Side-chain swaps in a minibinder against bacterial methionine–tRNA ligase

The starting design was a 70-residue, three-helix minibinder set against bacterial methionine–tRNA ligase, the enzyme that loads methionine onto its tRNA.

Target sequence: MKPLDMPKKEEAPVAAAPAEEAKPEVIDFSKVEIEPLFQEFVDFETFSKSDFRAVKVLKCEAVKKSKKLLQFTLNDGTENERTILSGIHAYYEPEELVGKTLIAITNLPPRAMMGVESNGMLLSAIHTEEGEEKLHLLMVDDHIPAGAKLY

Starting design: SNAREVRLFKKLPAFIQKAYLHDDRGLIKAYREDAEEGEDKKDIAEFKREAEALKKIYDLLMAEYKAANQ

Co-folded model of the target and the binder:
Amino acid sequence: MKPLDMPKKEEAPVAAAPAEEAKPEVIDFSKVEIEPLFQEFVDFETFSKSDFRAVKVLKCEAVKKSKKLLQFTLNDGTENERTILSGIHAYYEPEELVGKTLIAITNLPPRAMMGVESNGMLLSAIHTEEGEEKLHLLMVDDHIPAGAKLY
Amino acid sequence: SNAREVRLFKKLPAFIQKAYLHDDRGLIKAYREDAEEGEDKKDIAEFKREAEALKKIYDLLMAEYKAANQ
Repeated sequence: MKPLDMPKKEEAPVAAAPAEEAKPEVIDFSKVEIEPLFQEFVDFETFSKSDFRAVKVLKCEAVKKSKKLLQFTLNDGTENERTILSGIHAYYEPEELVGKTLIAITNLPPRAMMGVESNGMLLSAIHTEEGEEKLHLLMVDDHIPAGAKLY
Repeated sequence: SNAREVRLFKKLPAFIQKAYLHDDRGLIKAYREDAEEGEDKKDIAEFKREAEALKKIYDLLMAEYKAANQ
């Protein structure tokens, strides 16, 4: 007679397994095209007027009746939640973004999008590959706190 | 207003202006695709209005960008 059930002991919280140190994947970049680098210098005072911050994704949801728009509710390090809308649903599903740490420019003029005020812009790295635009939302280390300023 | 948005845009560094314009172009495309793929007449009309409004300001901002960076 085989044991059918063993009493399950209450488990201690399972510590996350350490990340496996694997060899870097070899990614083929040979068909990538990038925009030429910006040739003009910007003075530091002008650059400093743009406010880039780490933000935490508290909630992400598809905009009602839109197949392309995502609405983000973000912690920007203040007591108030920040709303940003972005047309990146073709690249990301909301559930993969919740809890991520992103980079936003926070001091762009607000805009109304589908009746919702959007305050700022989430940064993405963009390139072309075989004539197709590719978008990668900038995701940073989750140990970076909301509101941390980029210099 | 469009005039206010133009004034604020002009204060941004050129590389931020370019990123802003790229984002707006993507959003216009997203609105147009939502209008094409929409099923409800009210929603389709709303997406078209959003695309038209954004396109109007986008053209003004692009003109400013080109004038400042020729």

Binder helix 2 supplied most of the interface, reaching from a hydrophobic patch around target Phe47 and Phe52 to a lysine-rich target loop, Lys65 to Lys68. Helix 1 met target Pro109 and Arg111, while helix 3 lay against target Lys65, Ser66 and Met114. All structures and changes in binding were computed, not measured.

1. For p.Glu37Tyr, the model expected binding to fall steeply. Binder Glu37, in helix 2, had formed a salt bridge with target Lys68, and the variant could not be placed reliably on the target. A bulky neutral ring was probably a poor substitute for a carboxylate beside so many lysines.

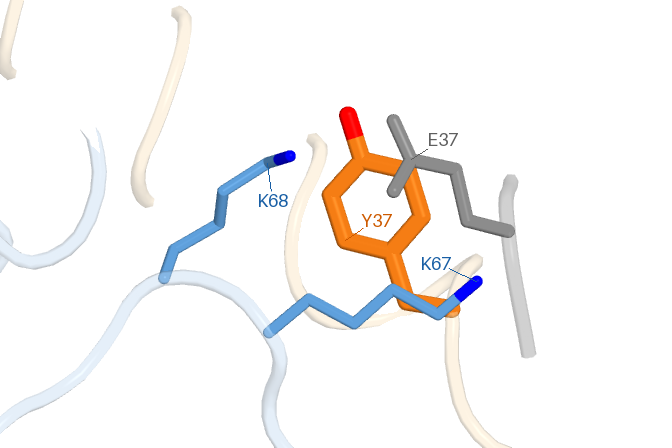
The p.Glu37Tyr variant laid onto the earlier pose, with the old side chain gray, the new one orange, and target Lys67 and Lys68 blue. Each close-up shows one of several predicted models, with close polar atoms joined by dashes; the discussion ignores those that don't recur across predictions.

2. With p.Ile16Leu + p.Lys18Arg + p.Glu37Lys in the sequence, predicted affinity was much lower. Binder Leu16 still rested on target Phe52 and Ile105, but binder Arg18 lay against target Phe38 without the former bridge to Glu35. Binder Lys37 only grazed target Lys67, and both it and binder Asp34 lost hold of target Lys68. Charge repulsion at that loop was a plausible cause, though not an isolated one.

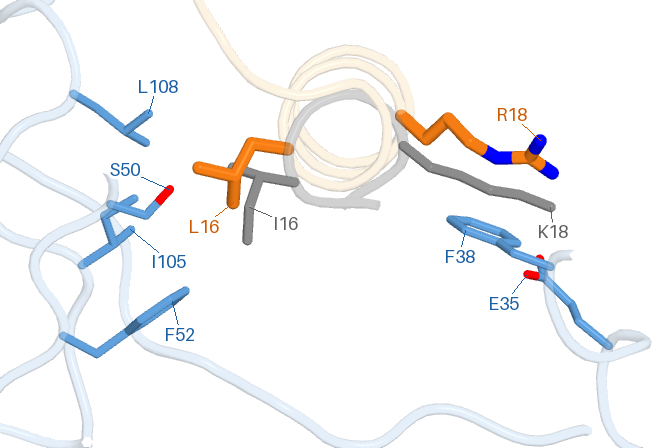
The swaps p.Ile16Leu + p.Lys18Arg, with target Glu35, Phe38, Phe52 and Ile105.

3. Relative to the running best, p.Glu33His + p.Tyr65Leu weakened the modelled interaction. Binder His33 kept the packing against target Lys68, but the bridge from binder Glu37 to that lysine disappeared. In helix 3, binder Leu65 gave up a faint contact with target Phe38. Reduced charge pairing around the lysine may have been the greater cost.

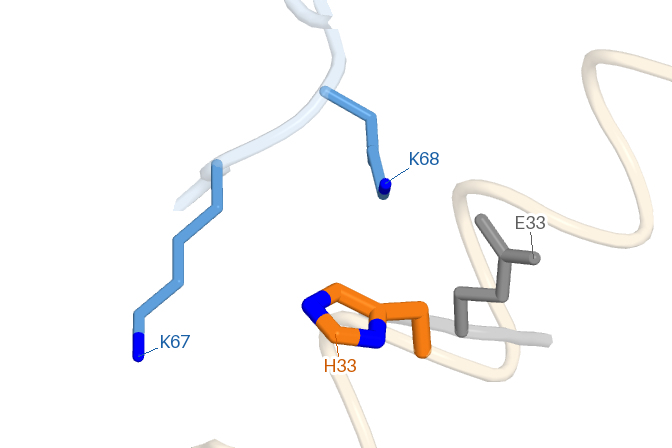
The swap p.Glu33His, with target Lys67 and Lys68.

4. For p.Tyr20Phe, binding was expected to stay about level. The binder's ring still lay on target Leu108 and Arg111, although the hydrogen bond to Arg111 was gone. The hydroxyl therefore seemed to add little. The swap was not kept.

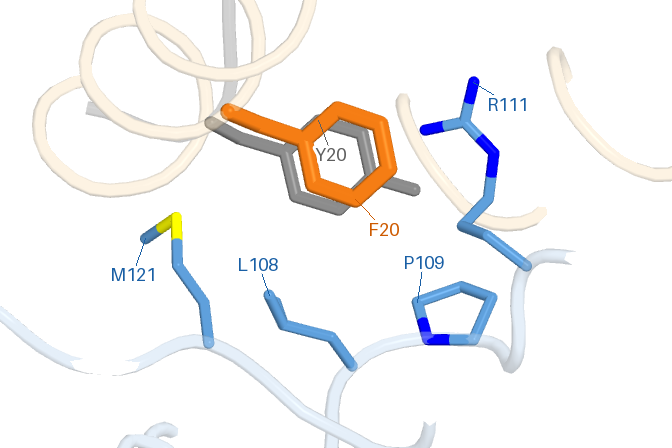
The swap p.Tyr20Phe, with target Leu108, Pro109, Arg111 and Met121.

5. Once p.Asp23Met + p.Glu33Gln + p.Asp43Gly were introduced, computed affinity was far lower. The three binder acids had touched target Met121, Lys68 and Lys65, respectively, the last through a salt bridge. No dependable pose emerged, so lost negative charge and a glycine loosening helix 3 remained only possible explanations.

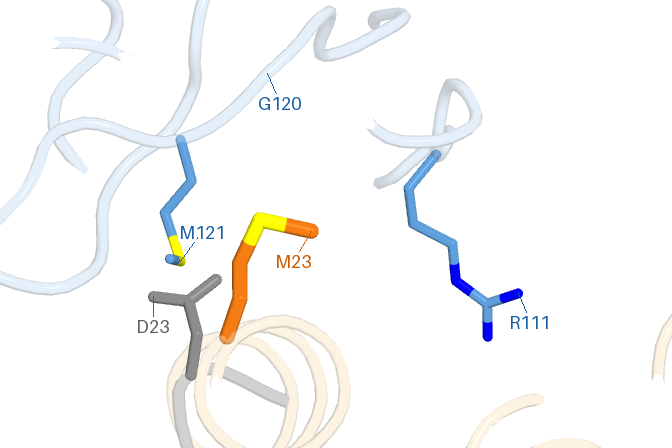
The swap p.Asp23Met, with target Arg111, Gly120 and Met121.

6. Against the running best, still the starting design, p.Lys11Glu + p.Ile16Val strengthened the predicted interaction. Binder Lys11 in helix 1 had lacked a stable partner, whereas Glu11 formed a salt bridge with target Lys49. The smaller binder Val16 only brushed target Ser50, Phe52 and Ile105, suggesting that the new charge pair outweighed looser packing. Both swaps were carried forward.

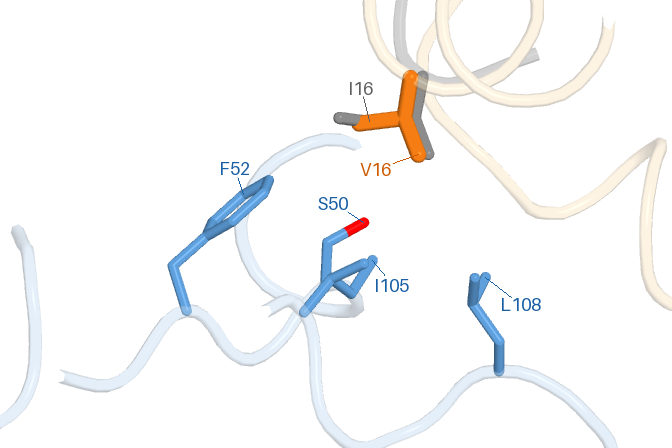
The swap p.Ile16Val, with target Ser50, Phe52, Ile105 and Leu108.

7. For p.Glu11Ser + p.Glu33Asn, the model expected a large fall in binding. Binder Ser11, short and neutral, scarcely reached target Lys49. Binder Asn33 stayed against target Lys68, but binder Glu37 moved its bridge from that lysine to target Lys67. Removing the two acids apparently disturbed charge pairing at two separate sites.

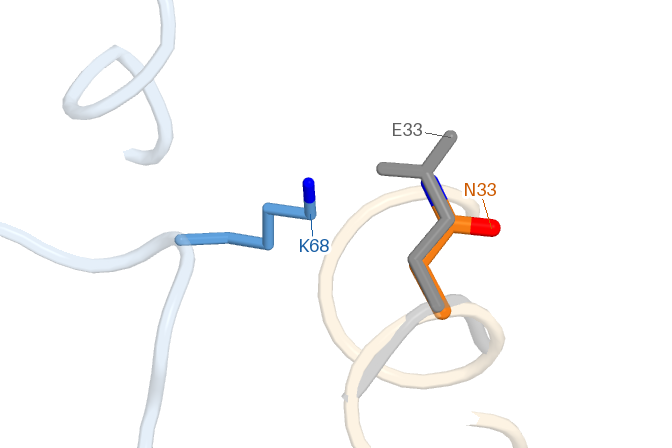
The swap p.Glu33Asn, with target Lys68.

8. With p.Glu11Ile in place, predicted affinity was lower. Isoleucine could not replace the salt bridge to target Lys49 and found no other lasting contact. This single swap supported a contribution from binder Glu11 itself.

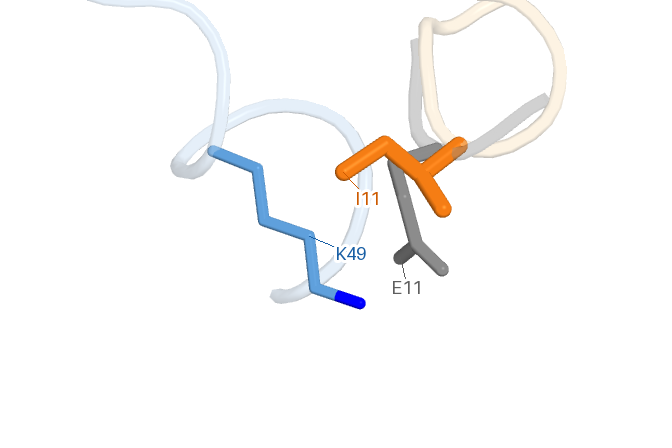
The swap p.Glu11Ile, with target Lys49.

9. Relative to the running best, p.Tyr31Leu made the modelled interaction stronger. Binder Leu31, in helix 2, kept tyrosine's contacts with target Leu69 and Met114 and added Met113. Binder Leu27 also settled onto target Ser86, and binder Ala30 onto target Leu69, although binder Glu46 lost a bridge to target Lys65. The more compact side chain probably let the helix sit more snugly on this nonpolar surface. The swap was kept.

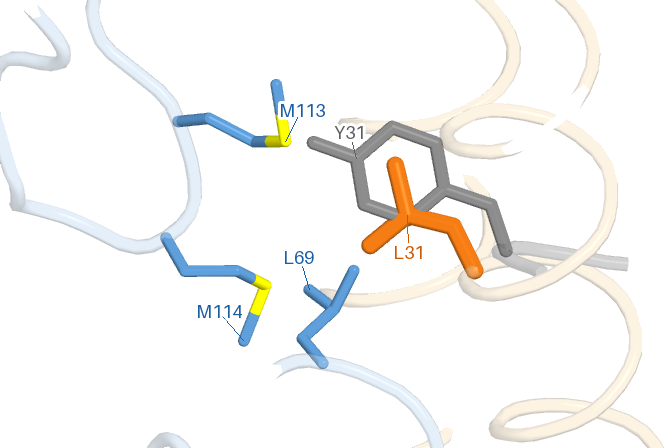
The swap p.Tyr31Leu, with target Leu69, Met113 and Met114.

10. For p.Ala30Leu + p.Leu54Ile + p.Leu61His, binding was predicted to drop sharply. Binder Leu30 met target Gly87 in place of Leu69, while binder Leu27 lost target Ser86 and binder Leu31 lost target Leu69 and Met113. In helix 3, binder residue 54 shifted from target Arg111 to Met113, and binder His61 had no consistent partner. Extra bulk at position 30 may have wedged helix 2 away from the target.

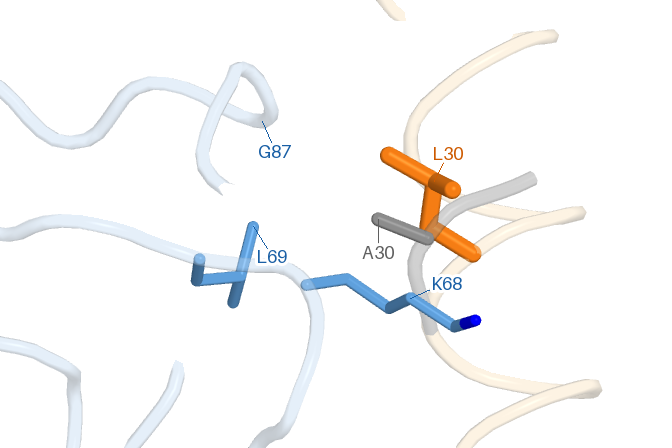
The swap p.Ala30Leu, with target Lys68, Leu69 and Gly87.

11. Once p.Arg25Lys + p.Ala53Glu were in the sequence, computed affinity was essentially unchanged. Neither binder position engaged the target steadily before or after, which likely explained the tolerance. The running best stood.

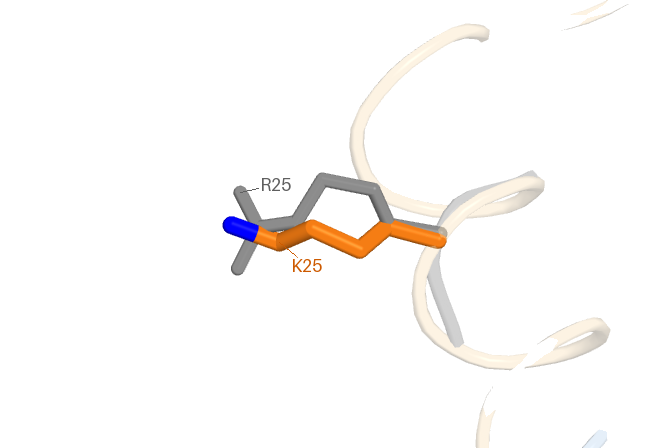
The swap p.Arg25Lys, with no target residue near enough to draw.

12. Compared with the running best, p.Glu50Lys made the predicted interaction much weaker. Binder Glu50, in helix 3, had lain against target Met113 and Met114 and hydrogen-bonded to the latter's backbone. Lysine kept only the Met114 packing, while binder Leu31 lost target Met113 and binder Glu46 lost target Met114. A carboxylate can accept a bond from a backbone amide and lysine's ammonium group cannot, so the swap probably removed an anchor for the surrounding contacts.

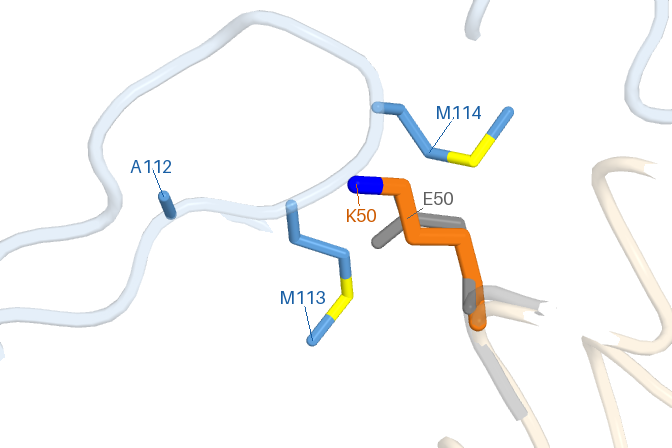
The swap p.Glu50Lys, with target Ala112, Met113 and Met114.

13. For p.Lys18Asn + p.Asp43Gln + p.Phe47Asp, the model expected binding to fall markedly. The first two swaps removed bridges to target Glu35 and Lys65. Binder Phe47 had covered target Lys65, Ser66 and Met114, a surface that the small, charged aspartate hardly reached. Binder Leu31 also lost packing, and binder Glu5 its bridge to target Arg111. The losses were too widespread to assign to one swap.

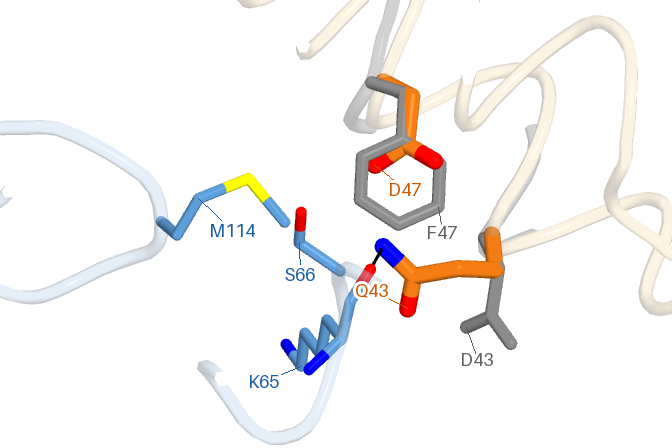
The swaps p.Asp43Gln + p.Phe47Asp, with target Lys65, Ser66 and Met114.

14. With p.Glu5Phe + p.Asp34Glu + p.Glu37Pro in place, modelled affinity was far lower. Binder Phe5 rested on target Pro109 without the old bridge to Arg111. Binder Glu34 preserved aspartate's hydrogen bonds, but binder Pro37 abandoned target Lys68 and, lacking an amide hydrogen, may have distorted the end of helix 2. New bridges from binder Asp23 to target Arg111 and binder Glu46 to target Lys65 evidently did not compensate.

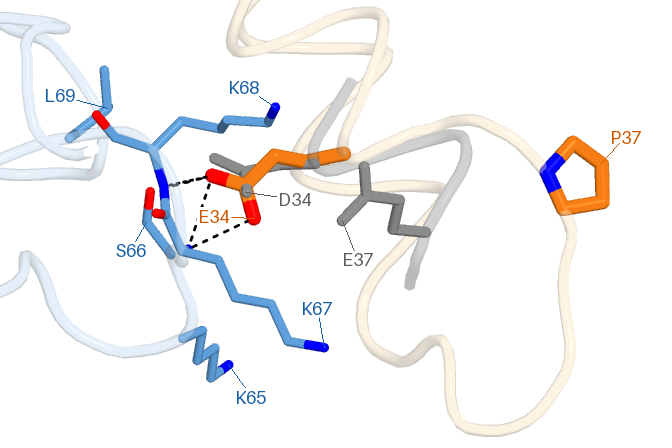
The swaps p.Asp34Glu + p.Glu37Pro, with target Lys65 through Leu69.

15. Relative to the running best, p.Gly38Ser + p.Ala53Glu + p.Leu54Val strengthened the computed interaction. Binder Leu54 had leaned on target Arg111, whereas Val54 met target Met113, a natural partner for a nonpolar side chain. Binder Pro13 gained target Phe47, and binder Glu46 regained its bridge to target Lys65. Binder Ser38 and Glu53 made no persistent contact, yet valine could not take sole credit, since it was never tried alone and isoleucine had reached the same methionine in unfavorable trial 10. All three swaps were carried forward.

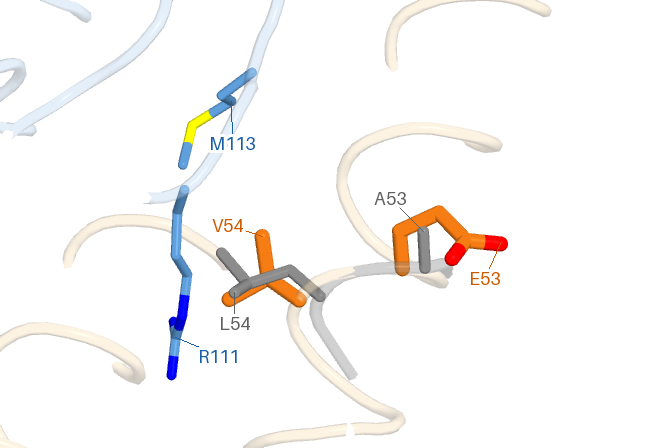
The swaps p.Ala53Glu + p.Leu54Val, with target Arg111 and Met113.

16. For p.Arg4Lys + p.Asp34Thr, the model expected binding to fall. Binder Lys4 lost only a glancing contact with target Pro109. Binder Thr34 still hydrogen-bonded to target Ser66 but lacked aspartate's bonds to the backbone of target Lys67 and Lys68, and binder Glu46 and Glu50 lost contacts too. A single hydroxyl seemed unable to hold the loop as a carboxylate had.

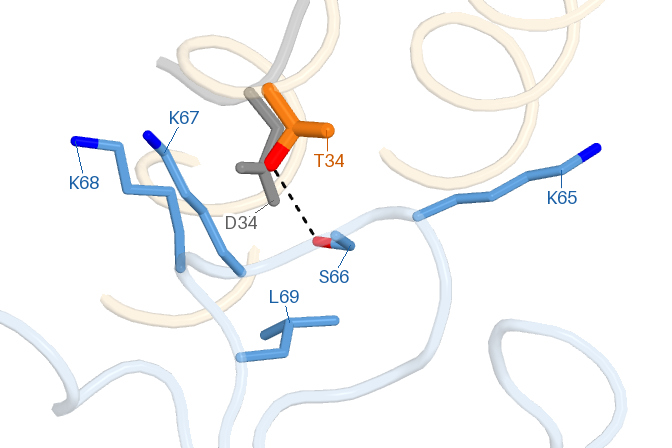
The swap p.Asp34Thr, with target Lys65 through Leu69.

17. Once p.Glu5Ala + p.Glu11Gln + p.Asp34Arg were introduced, predicted affinity was much lower. The original binder acids had engaged target Arg111, Lys49 and the lysine-rich loop, respectively. The variant had no trustworthy pose, but removing these partners and bringing a long cation to a positive loop was a likely cause.

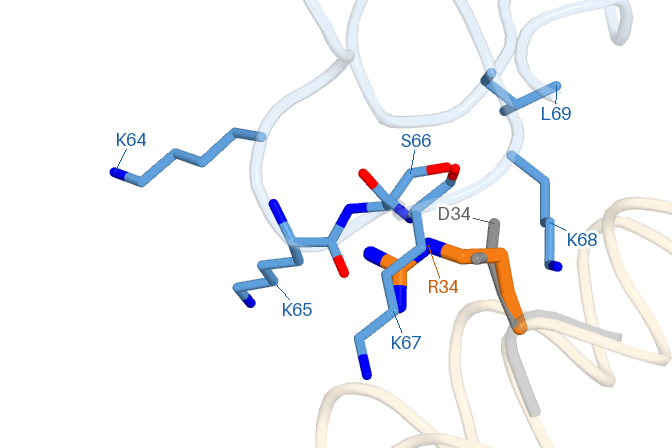
The variant containing p.Asp34Arg laid onto the earlier pose, with target Lys64 through Leu69.

The best design overall came from trial 15 and was predicted to bind far better than the start. It carried p.Lys11Glu + p.Ile16Val + p.Tyr31Leu + p.Gly38Ser + p.Ala53Glu + p.Leu54Val, and its interface was modelled with confidence.

Final design: SNAREVRLFKELPAFVQKAYLHDDRGLIKALREDAEESEDKKDIAEFKREAEEVKKIYDLLMAEYKAANQ

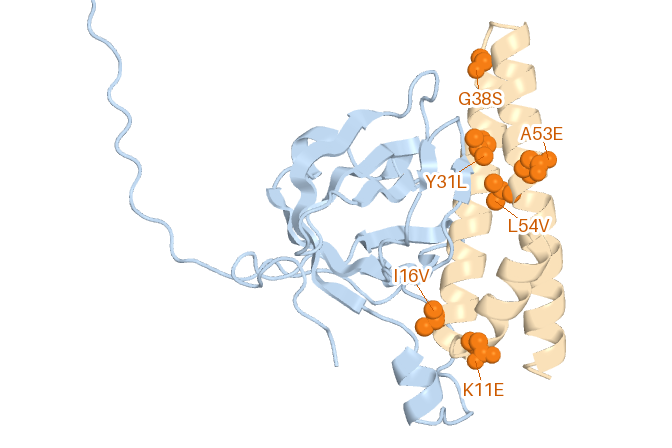
The final complex, with the target pale blue, the binder pale orange and side chains that differ from the start as orange spheres.

The predictions favored a binder that offered acids to the target's lysines and loop backbones. Single swaps gave the clearest support to binder Glu11 at target Lys49, binder Glu37 at target Lys68 and binder Glu50 at the backbone of target Met114. Combined swaps suggested also keeping binder Glu33, Asp34 and Asp43 around the lysine-rich loop, and binder Glu5 beside target Arg111.

Between these anchors, the predictions favored nonpolar side chains of fitting size: leucine at binder position 31 against target Leu69, Met113 and Met114, with either tyrosine or phenylalanine serving at binder position 20. Less directly, they supported a small binder residue at 30, an aromatic ring at 47 and valine at 54. The changes to avoid were removal of the anchoring acids, positive charge at binder positions 34, 37 or 50, and probably extra bulk at 30 or proline and glycine within the contacting helices.